# Reading a minibinder interface on molybdopterin synthase

Let's begin with a phenylalanine, the only one in the binding site. It sat on a target helix, beside a strand rich in methionine, isoleucine and leucine. Our target was the molybdopterin synthase catalytic subunit from Thermosulfidibacter takaii, and its partner was a 66-residue minibinder. Every structure and binding effect here was inferred by computation, and none was measured.

The target: MITSVDRLIQEVTHSSDLDNLGMILIHKGIVRGKSRSGESIKALEVRCDPEKIEELEQQFSTHPGIEFVKVIVNTGKLQVGDEIMSIVVAGRFREDVIPTFQKLLELVKQNIEEKEIT

The starting binder: SSRPSYLIVALNPRENAERDLEGDPPYLEAEYNDPDDIRFRRRGPISDEDAEEAAEFARELIRRLA

Predicted complex (target, then binder):
Amino acid sequence: MITSVDRLIQEVTHSSDLDNLGMILIHKGIVRGKSRSGESIKALEVRCDPEKIEELEQQFSTHPGIEFVKVIVNTGKLQVGDEIMSIVVAGRFREDVIPTFQKLLELVKQNIEEKEIT
Amino acid sequence: SSRPSYLIVALNPRENAERDLEGDPPYLEAEYNDPDDIRFRRRGPISDEDAEEAAEFARELIRRLA
């Protein structure tokens, strides 16, 4: 299952002040069929603390110049081609959005545990 | 071998939105495994100038994320 980019963009535009919306960035991570060592992957087990993810989402939503933040992490046993995560940051200027997006992505990745099932 | 990722960039969504019933803004989609292997696709009516600008942002950001 992959979250629709068009629906995410609609969420941003419907909940934001359009005068303050100069950039939308979305990152999507997907389960691949091969490990870093080249072994075939049958599935990926993903775990995270949903309270920590929610806290990050709320924290970054209050950054100056940020209009919208959403973090989706899909947990459990995921198949090849399934979405692992989606991260959305939208705001006024690229100077506000890009650093916020990079830091949020870093922190979300640090809070996700992945185990490849081969 | 590497995990695929997608980066979506919509610049100036209000000014670049082409209206239908919902007013969906256009965007550039970057599918990548690493900074030197990026496939770009345009979604919706985006100008060549805006697509080139979005692609520059995507390349720079992907380098930093990798």

The binder's first strand paired with the target's backbone from G22 to K28, while its second helix lay against the helix bearing that phenylalanine, target F101. A script chose the replacements, making each mutant from the best design so far, which we'll call the incumbent. Try to guess each result as we go.

## 1. V9A and L61K

Binder V9, on the first strand, touched target L25. Binder L61, on the second helix, met target L25, I98 and Q102. Of the incumbent and this mutant, the better predicted binder was the incumbent, by far.

The mutant could not be placed reliably on the target. Shrinking one hydrophobic side chain and charging another probably spoiled the packing around target L25, though we can't divide the blame.

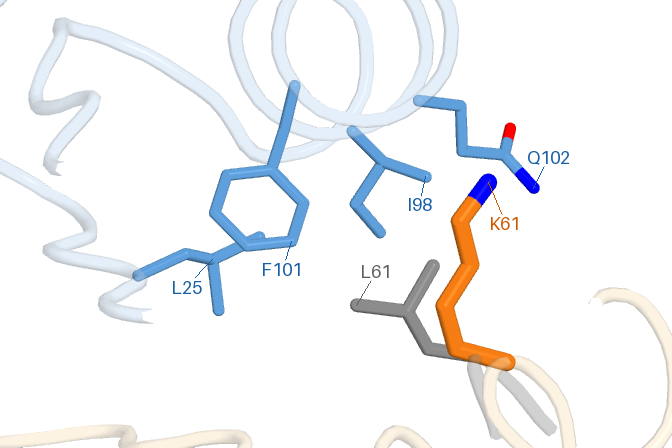
Binder L61K laid onto the incumbent's pose, with the old side chain gray, the new one orange, and target L25, I98, F101 and Q102 blue. The close-ups each come from a single predicted structure, whose polar contacts are dashed; only those that persist from model to model count as bonds in the text.

## 2. P13M and L61M

Binder P13, in the first helix, nestled against target L21, G22 and I24, while binder L61 covered target L25, I98 and Q102. Two methionines here made predicted binding weaker, and the incumbent stayed.

Binder M13 lost target G22, and binder M61 traded target I98 and Q102 for F101. The salt bridge from binder R14 to target D19 also disappeared. Flexible methionines may have fitted less snugly than the more compact originals.

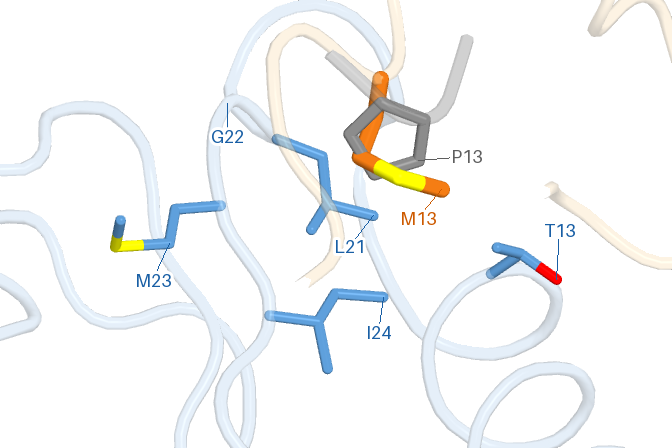
Binder P13M beside target T13, L21, G22, M23 and I24.

## 3. Y32R and R64L

Binder Y32, on the second strand, grazed target H27, and binder R64, on the second helix, rested on target Q102. Due to these replacements, the modelled interaction was undermined, so neither was kept.

The new arginine found no lasting partner, the new leucine only brushed target Q102, and binder L61 slipped off target L25. Looser packing was a plausible cause, but either replacement could have been responsible.

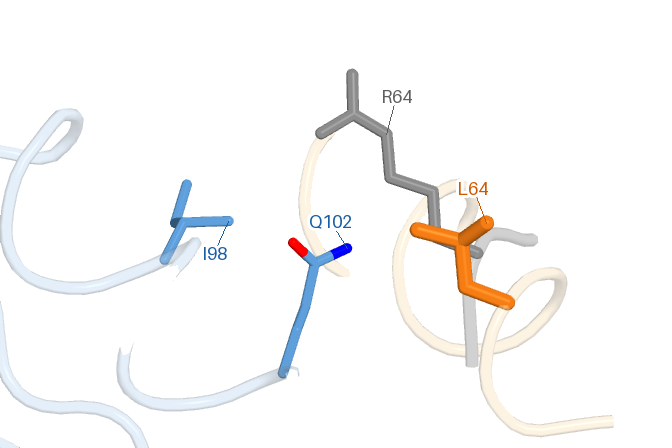
Binder R64L near target I98 and Q102.

## 4. L7Q

Binder L7 reached from the first strand to target F101. Between the incumbent and the glutamine mutant, the predictions favored the incumbent by a wide margin.

No dependable bound arrangement emerged. Glutamine is close to leucine in size, so the likely problem was polarity: an amide gives up hydrogen bonds to water when it enters a hydrophobic patch.

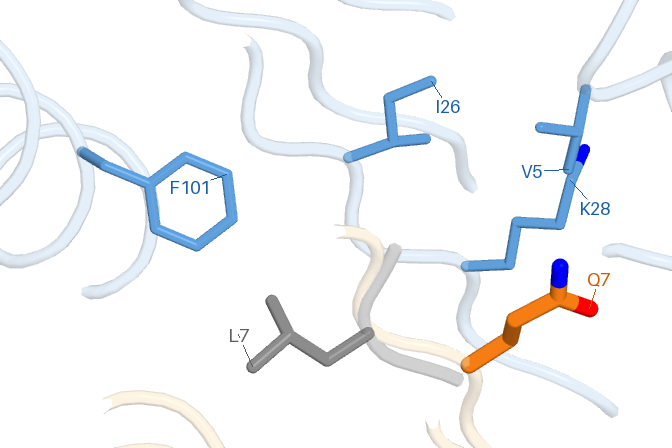
Binder L7Q with target V5, I26, K28 and F101.

## 5. R14A

Binder R14, in the first helix, leaned on target L18 and formed a salt bridge with target D19. Trimming it to alanine made computed binding essentially no different, and the incumbent remained.

Alanine still touched target L18, although the bridge vanished and binder L61 lost target L25. The bridge was apparently worth little, as is common where water competes for charged groups.

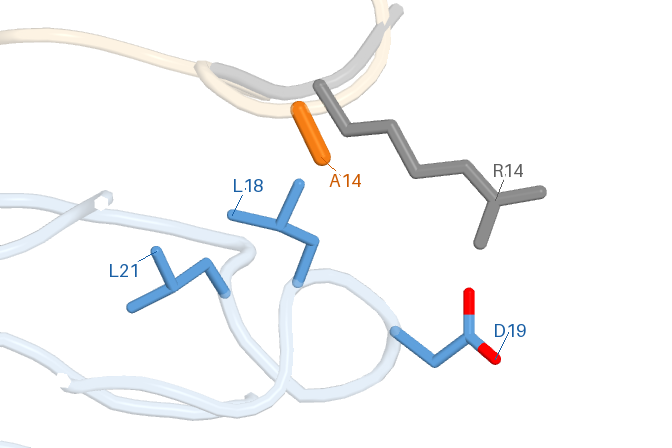
Binder R14A facing target L18, D19 and L21.

## 6. S2A and R14D

Binder S2, in the N-terminal loop, had no regular partner, while binder R14 met target L18 and D19. With these replacements, the predicted interaction was severely undermined, and both were dropped.

Binder A2 skimmed target G33, and binder D14 kept target L18. Since alanine had shown the salt bridge to be dispensable, repulsion between the new aspartate and target D19 was the natural suspect, although R14D was not tested alone.

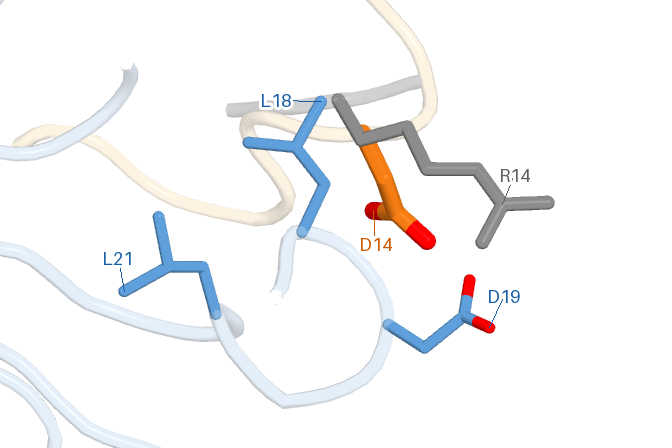
Binder R14D facing target L18, D19 and L21.

## 7. I8Y

Binder I8, midway along the first strand, lay against target V5 and I26 and shared a backbone hydrogen bond with the latter. Of the two designs, the better predicted binder was the tyrosine mutant, which became the incumbent.

Tyrosine preserved those contacts and also reached target K28, while binder Y32 gained packing and a hydrogen bond with target H27. The ring probably helped by covering more surface, since lysine offers a long hydrocarbon stem.

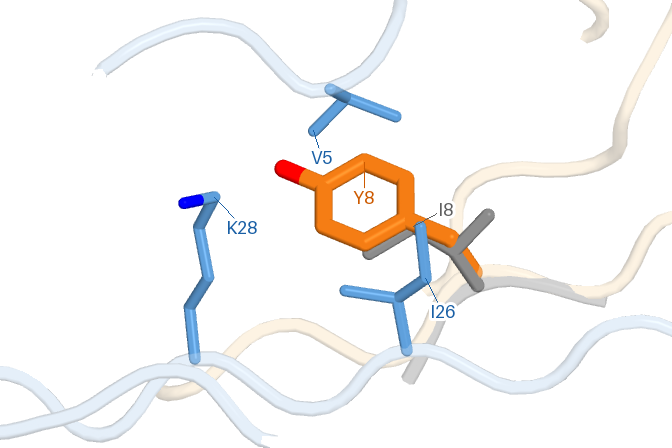
Binder I8Y among target V5, I26 and K28.

## 8. R3E and L7M

In this incumbent's first strand, R3 touched target I30 and G81, and L7 touched target F101. Together, the replacements made predicted binding stronger, and both were carried forward.

Binder E3 now met target V80 and G81, and binder M7 kept target F101 while adding H27. Binder S5 also hydrogen-bonded to the backbone of target I30. Methionine presumably preserved the hydrophobic character that glutamine had lacked, and glutamate may have suited nearby positive charges. This pair alone couldn't tell us which mattered.

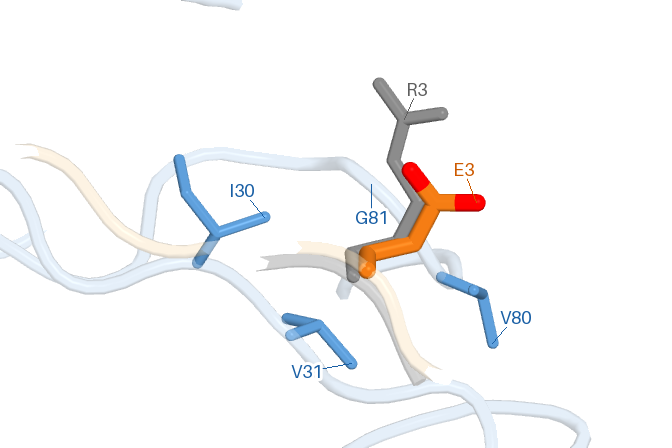
Binder R3E near target I30, V31, V80 and G81.

## 9. P4R and R64G

Binder P4, early in the first strand, made only glancing contact with target I30, as binder R64 now did with target Q102. Due to this pair, the modelled interaction was reinforced, and the mutant took over as incumbent.

Binder R4 formed a backbone hydrogen bond with target I30 and lay against target R32. Binder S2 joined in, pairing with the backbone of target R32, touching target L44 and hydrogen-bonding to target E116. A few contacts went, including binder S5's bond to target I30.

Remember that proline has no backbone NH to donate, so removing it plausibly let the strand pairing extend. Binder G64 still only grazed target Q102, but its contribution was not separated.

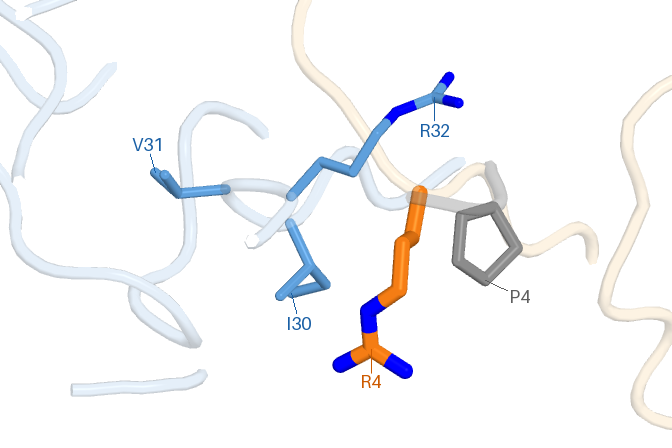
Binder P4R with target I30, V31 and R32, the old binder laid onto the new pose.

## 10. N16A

Binder N16 sat in the first helix without any persistent target contact. Of the incumbent and the alanine mutant, neither was the clearly better predicted binder, so asparagine stayed.

Alanine didn't reach the target either. A salt bridge between binder E60 and target R94 was lost, seemingly at little cost.

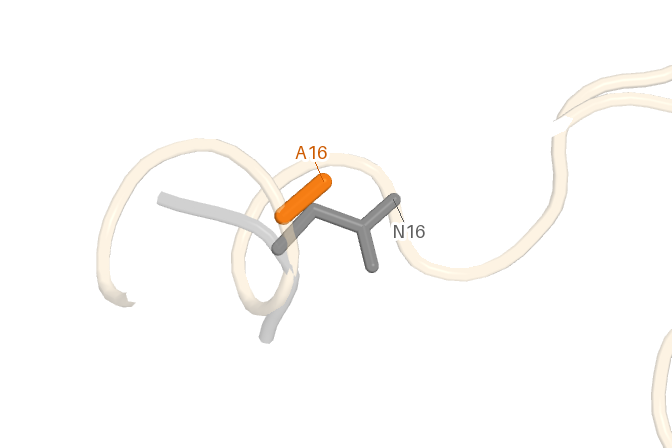
Binder N16A, with no target residue near enough to draw.

## 11. P13W and E22Y

Binder P13 fitted against target L21, G22 and I24. Binder E22, in a loop, hydrogen-bonded to target H14 and, through its backbone, to target Q10. The two aromatics made computed binding weaker and were discarded.

Binder W13 gained target I9 and T13 but lost G22, while binder Y22 held on to nothing. Binder R14 also left target L18. The cost may have come from detaching the loop, from crowding the proline's niche, or from both.

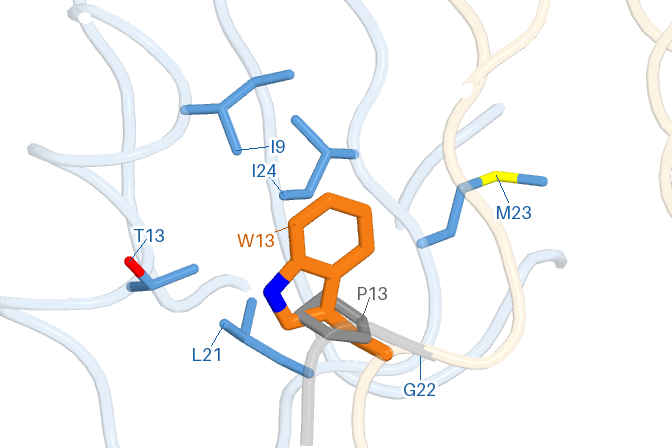
Binder P13W among target I9, T13, L21, G22, M23 and I24.

## 12. S5H and R14N

Binder S5, on the first strand, lightly brushed target H27 and K28, and binder R14 still met target L18 and D19. These replacements undermined the predicted interaction, leaving the incumbent in place.

Binder H5 settled on target H27, and binder N14 touched target L18 and L21, hydrogen-bonding to the former's backbone. However, binder E3 lost target H27 and G29, and binder S2 lost target L44. Perhaps histidine displaced the glutamate, though asparagine could have contributed too.

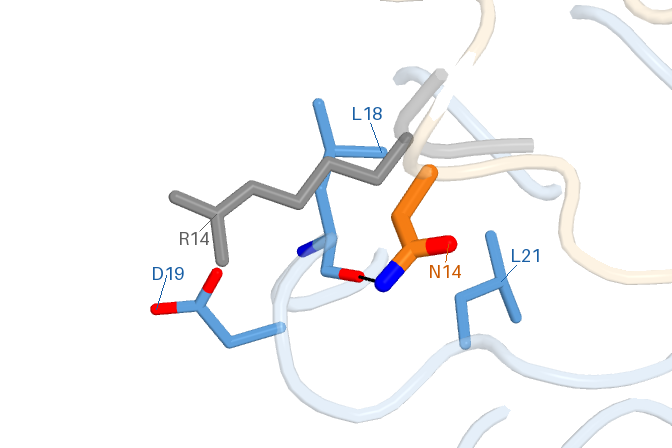
Binder R14N beside target L18, D19 and L21.

## 13. E3R

This replacement restored the original arginine. Binder E3 by now formed a salt bridge with target K109, hydrogen-bonded to target H27 and R32, and touched target G29, although it sat near the like-charged target E114. Of the two, the incumbent was the better predicted binder.

Arginine found target I84 and bridged to target E114, but gave up the glutamate's partners. Here position 3 was isolated, and we could infer that the network around target H27 and K109 outweighed the alternative bridge.

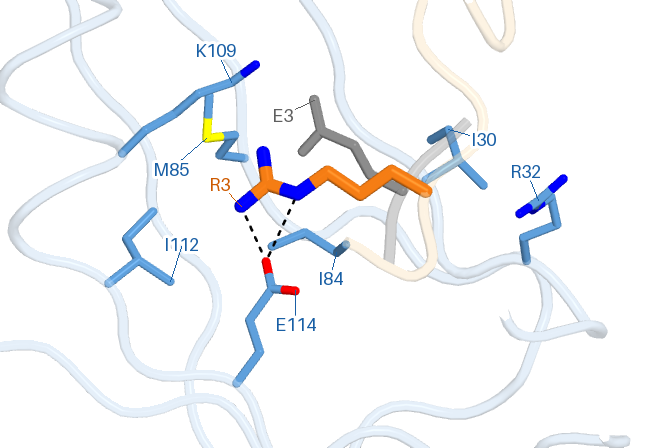
Binder E3R with target I30, R32, I84, M85, K109, I112 and E114.

## 14. S2A and L61I

Binder S2 paired with the backbone of target R32 and contacted target L44 and E116. Binder L61 lay among target L25, I98, F101 and Q102. The replacements made expected binding about the same and were not adopted.

Alanine lost the hydrogen bond to target E116 but retained the backbone pairing and packing, and isoleucine kept all of leucine's partners. The serine hydroxyl therefore seemed optional, and either branched side chain seemed to fill the hydrophobic patch.

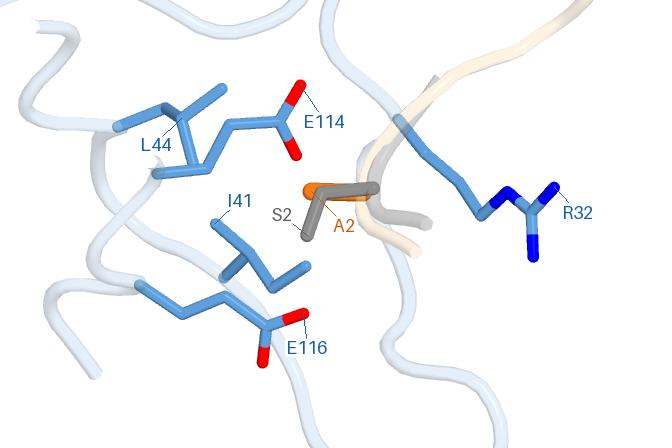
Binder S2A near target R32, I41, L44, E114 and E116.

## 15. Y8I

Binder Y8 spanned target V5, I26 and K28, and this mutant returned it to isoleucine. Due to the reversal, the modelled interaction was undermined, so tyrosine stayed.

Isoleucine held target V5 and I26 but fell short of K28, and binder L61 lost target F101. Having seen the exchange in both directions, we had firmer grounds to think the ring's reach mattered.

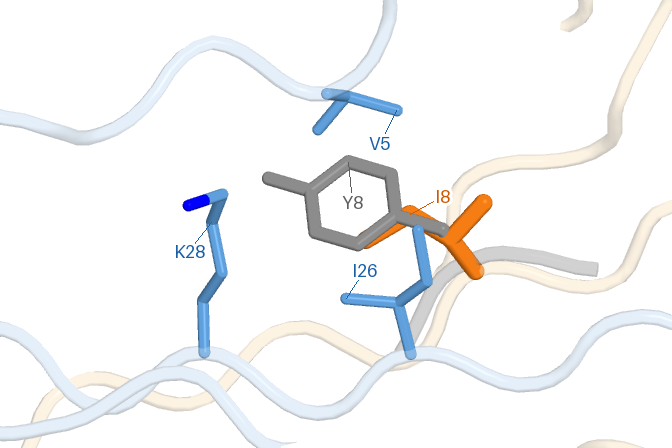
Binder Y8I among target V5, I26 and K28.

## 16. M7K and L11Y

On the binder's first strand, M7 rested on target F101 and L11 on target M23. Of the incumbent and this mutant, the incumbent was predicted to bind far better.

The binder shifted on the target. Its K7 left target F101 for H27, and its Y11 kept target M23 while hydrogen-bonding to target R94. Binder Y8 lost target K28. As with glutamine, a polar group at position 7 probably suited the phenylalanine poorly, though tyrosine's bulk may also have moved the binder.

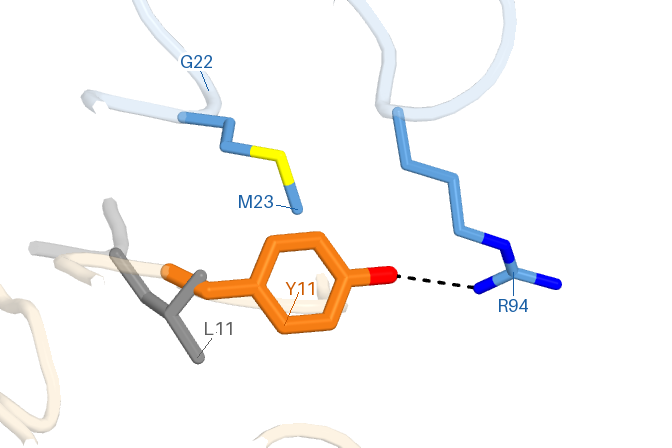
Binder L11Y beside target G22, M23 and R94.

## 17. Y8E and V9A

Binder Y8 covered target V5, I26 and K28, while binder V9, on the strand's other face, touched target L25. These replacements made predicted binding far weaker, and neither was kept.

No trustworthy complex emerged, presumably because both faces of the strand lost hydrophobic surface. Both mutants containing V9A fared this way, but each carried another drastic change, so alanine's share remained unknown.

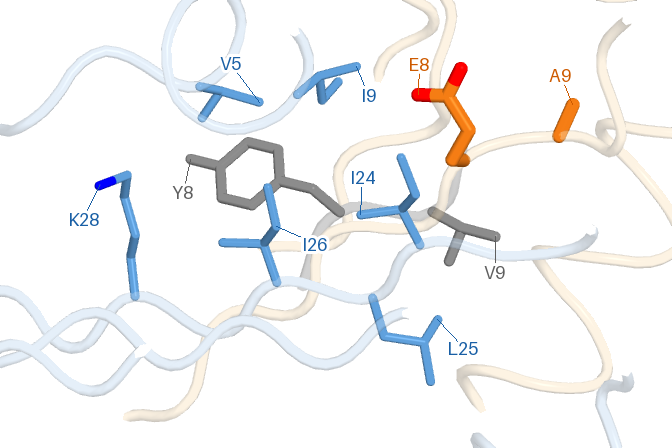
Binder Y8E and V9A laid onto the incumbent's pose, with target V5, I9, I24, L25, I26 and K28.

## What this target wanted

The best design overall was mutant 9, carrying R3E, P4R, L7M, I8Y and R64G. It was predicted to bind far better than the start, with a confidently modelled interface.

Its sequence: SSERSYMYVALNPRENAERDLEGDPPYLEAEYNDPDDIRFRRRGPISDEDAEEAAEFARELIRGLA

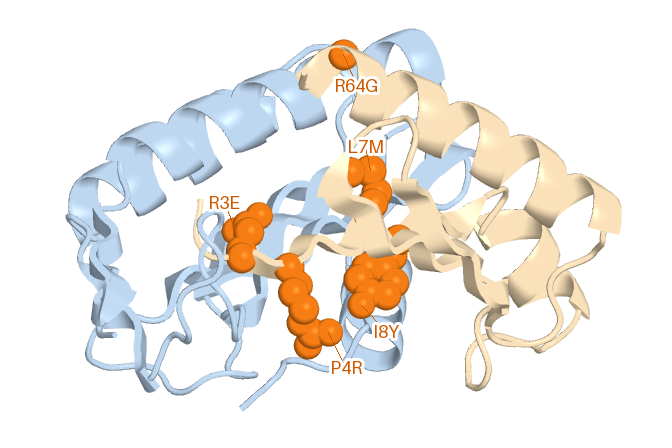
The final complex, with the target pale blue, the binder pale orange, and side chains that differ from the start as orange spheres.

So what should you take home? The predictions favored a binder strand paired along the target from G22 to R32, probably helped by having no proline at binder position 4. On that strand, they preferred glutamate to arginine at 3, near target H27 and K109, and tyrosine to isoleucine at 8, across target V5, I26 and K28. They also favored leucine or methionine at 7, against target F101.

With less certainty, because the replacements came in pairs, they favored binder V9 and L11 against target L25 and M23, leucine or isoleucine at binder position 61, a compact proline at 13, and glutamate at 22. The salt bridges from binder R14 and E60 looked dispensable.

The predictions argued against polar or charged side chains in the hydrophobic center, at binder position 7 and probably 8 and 61, and probably against an acid facing target D19. Above all, they favored a long paired strand with well-fitted hydrophobic side chains on both faces.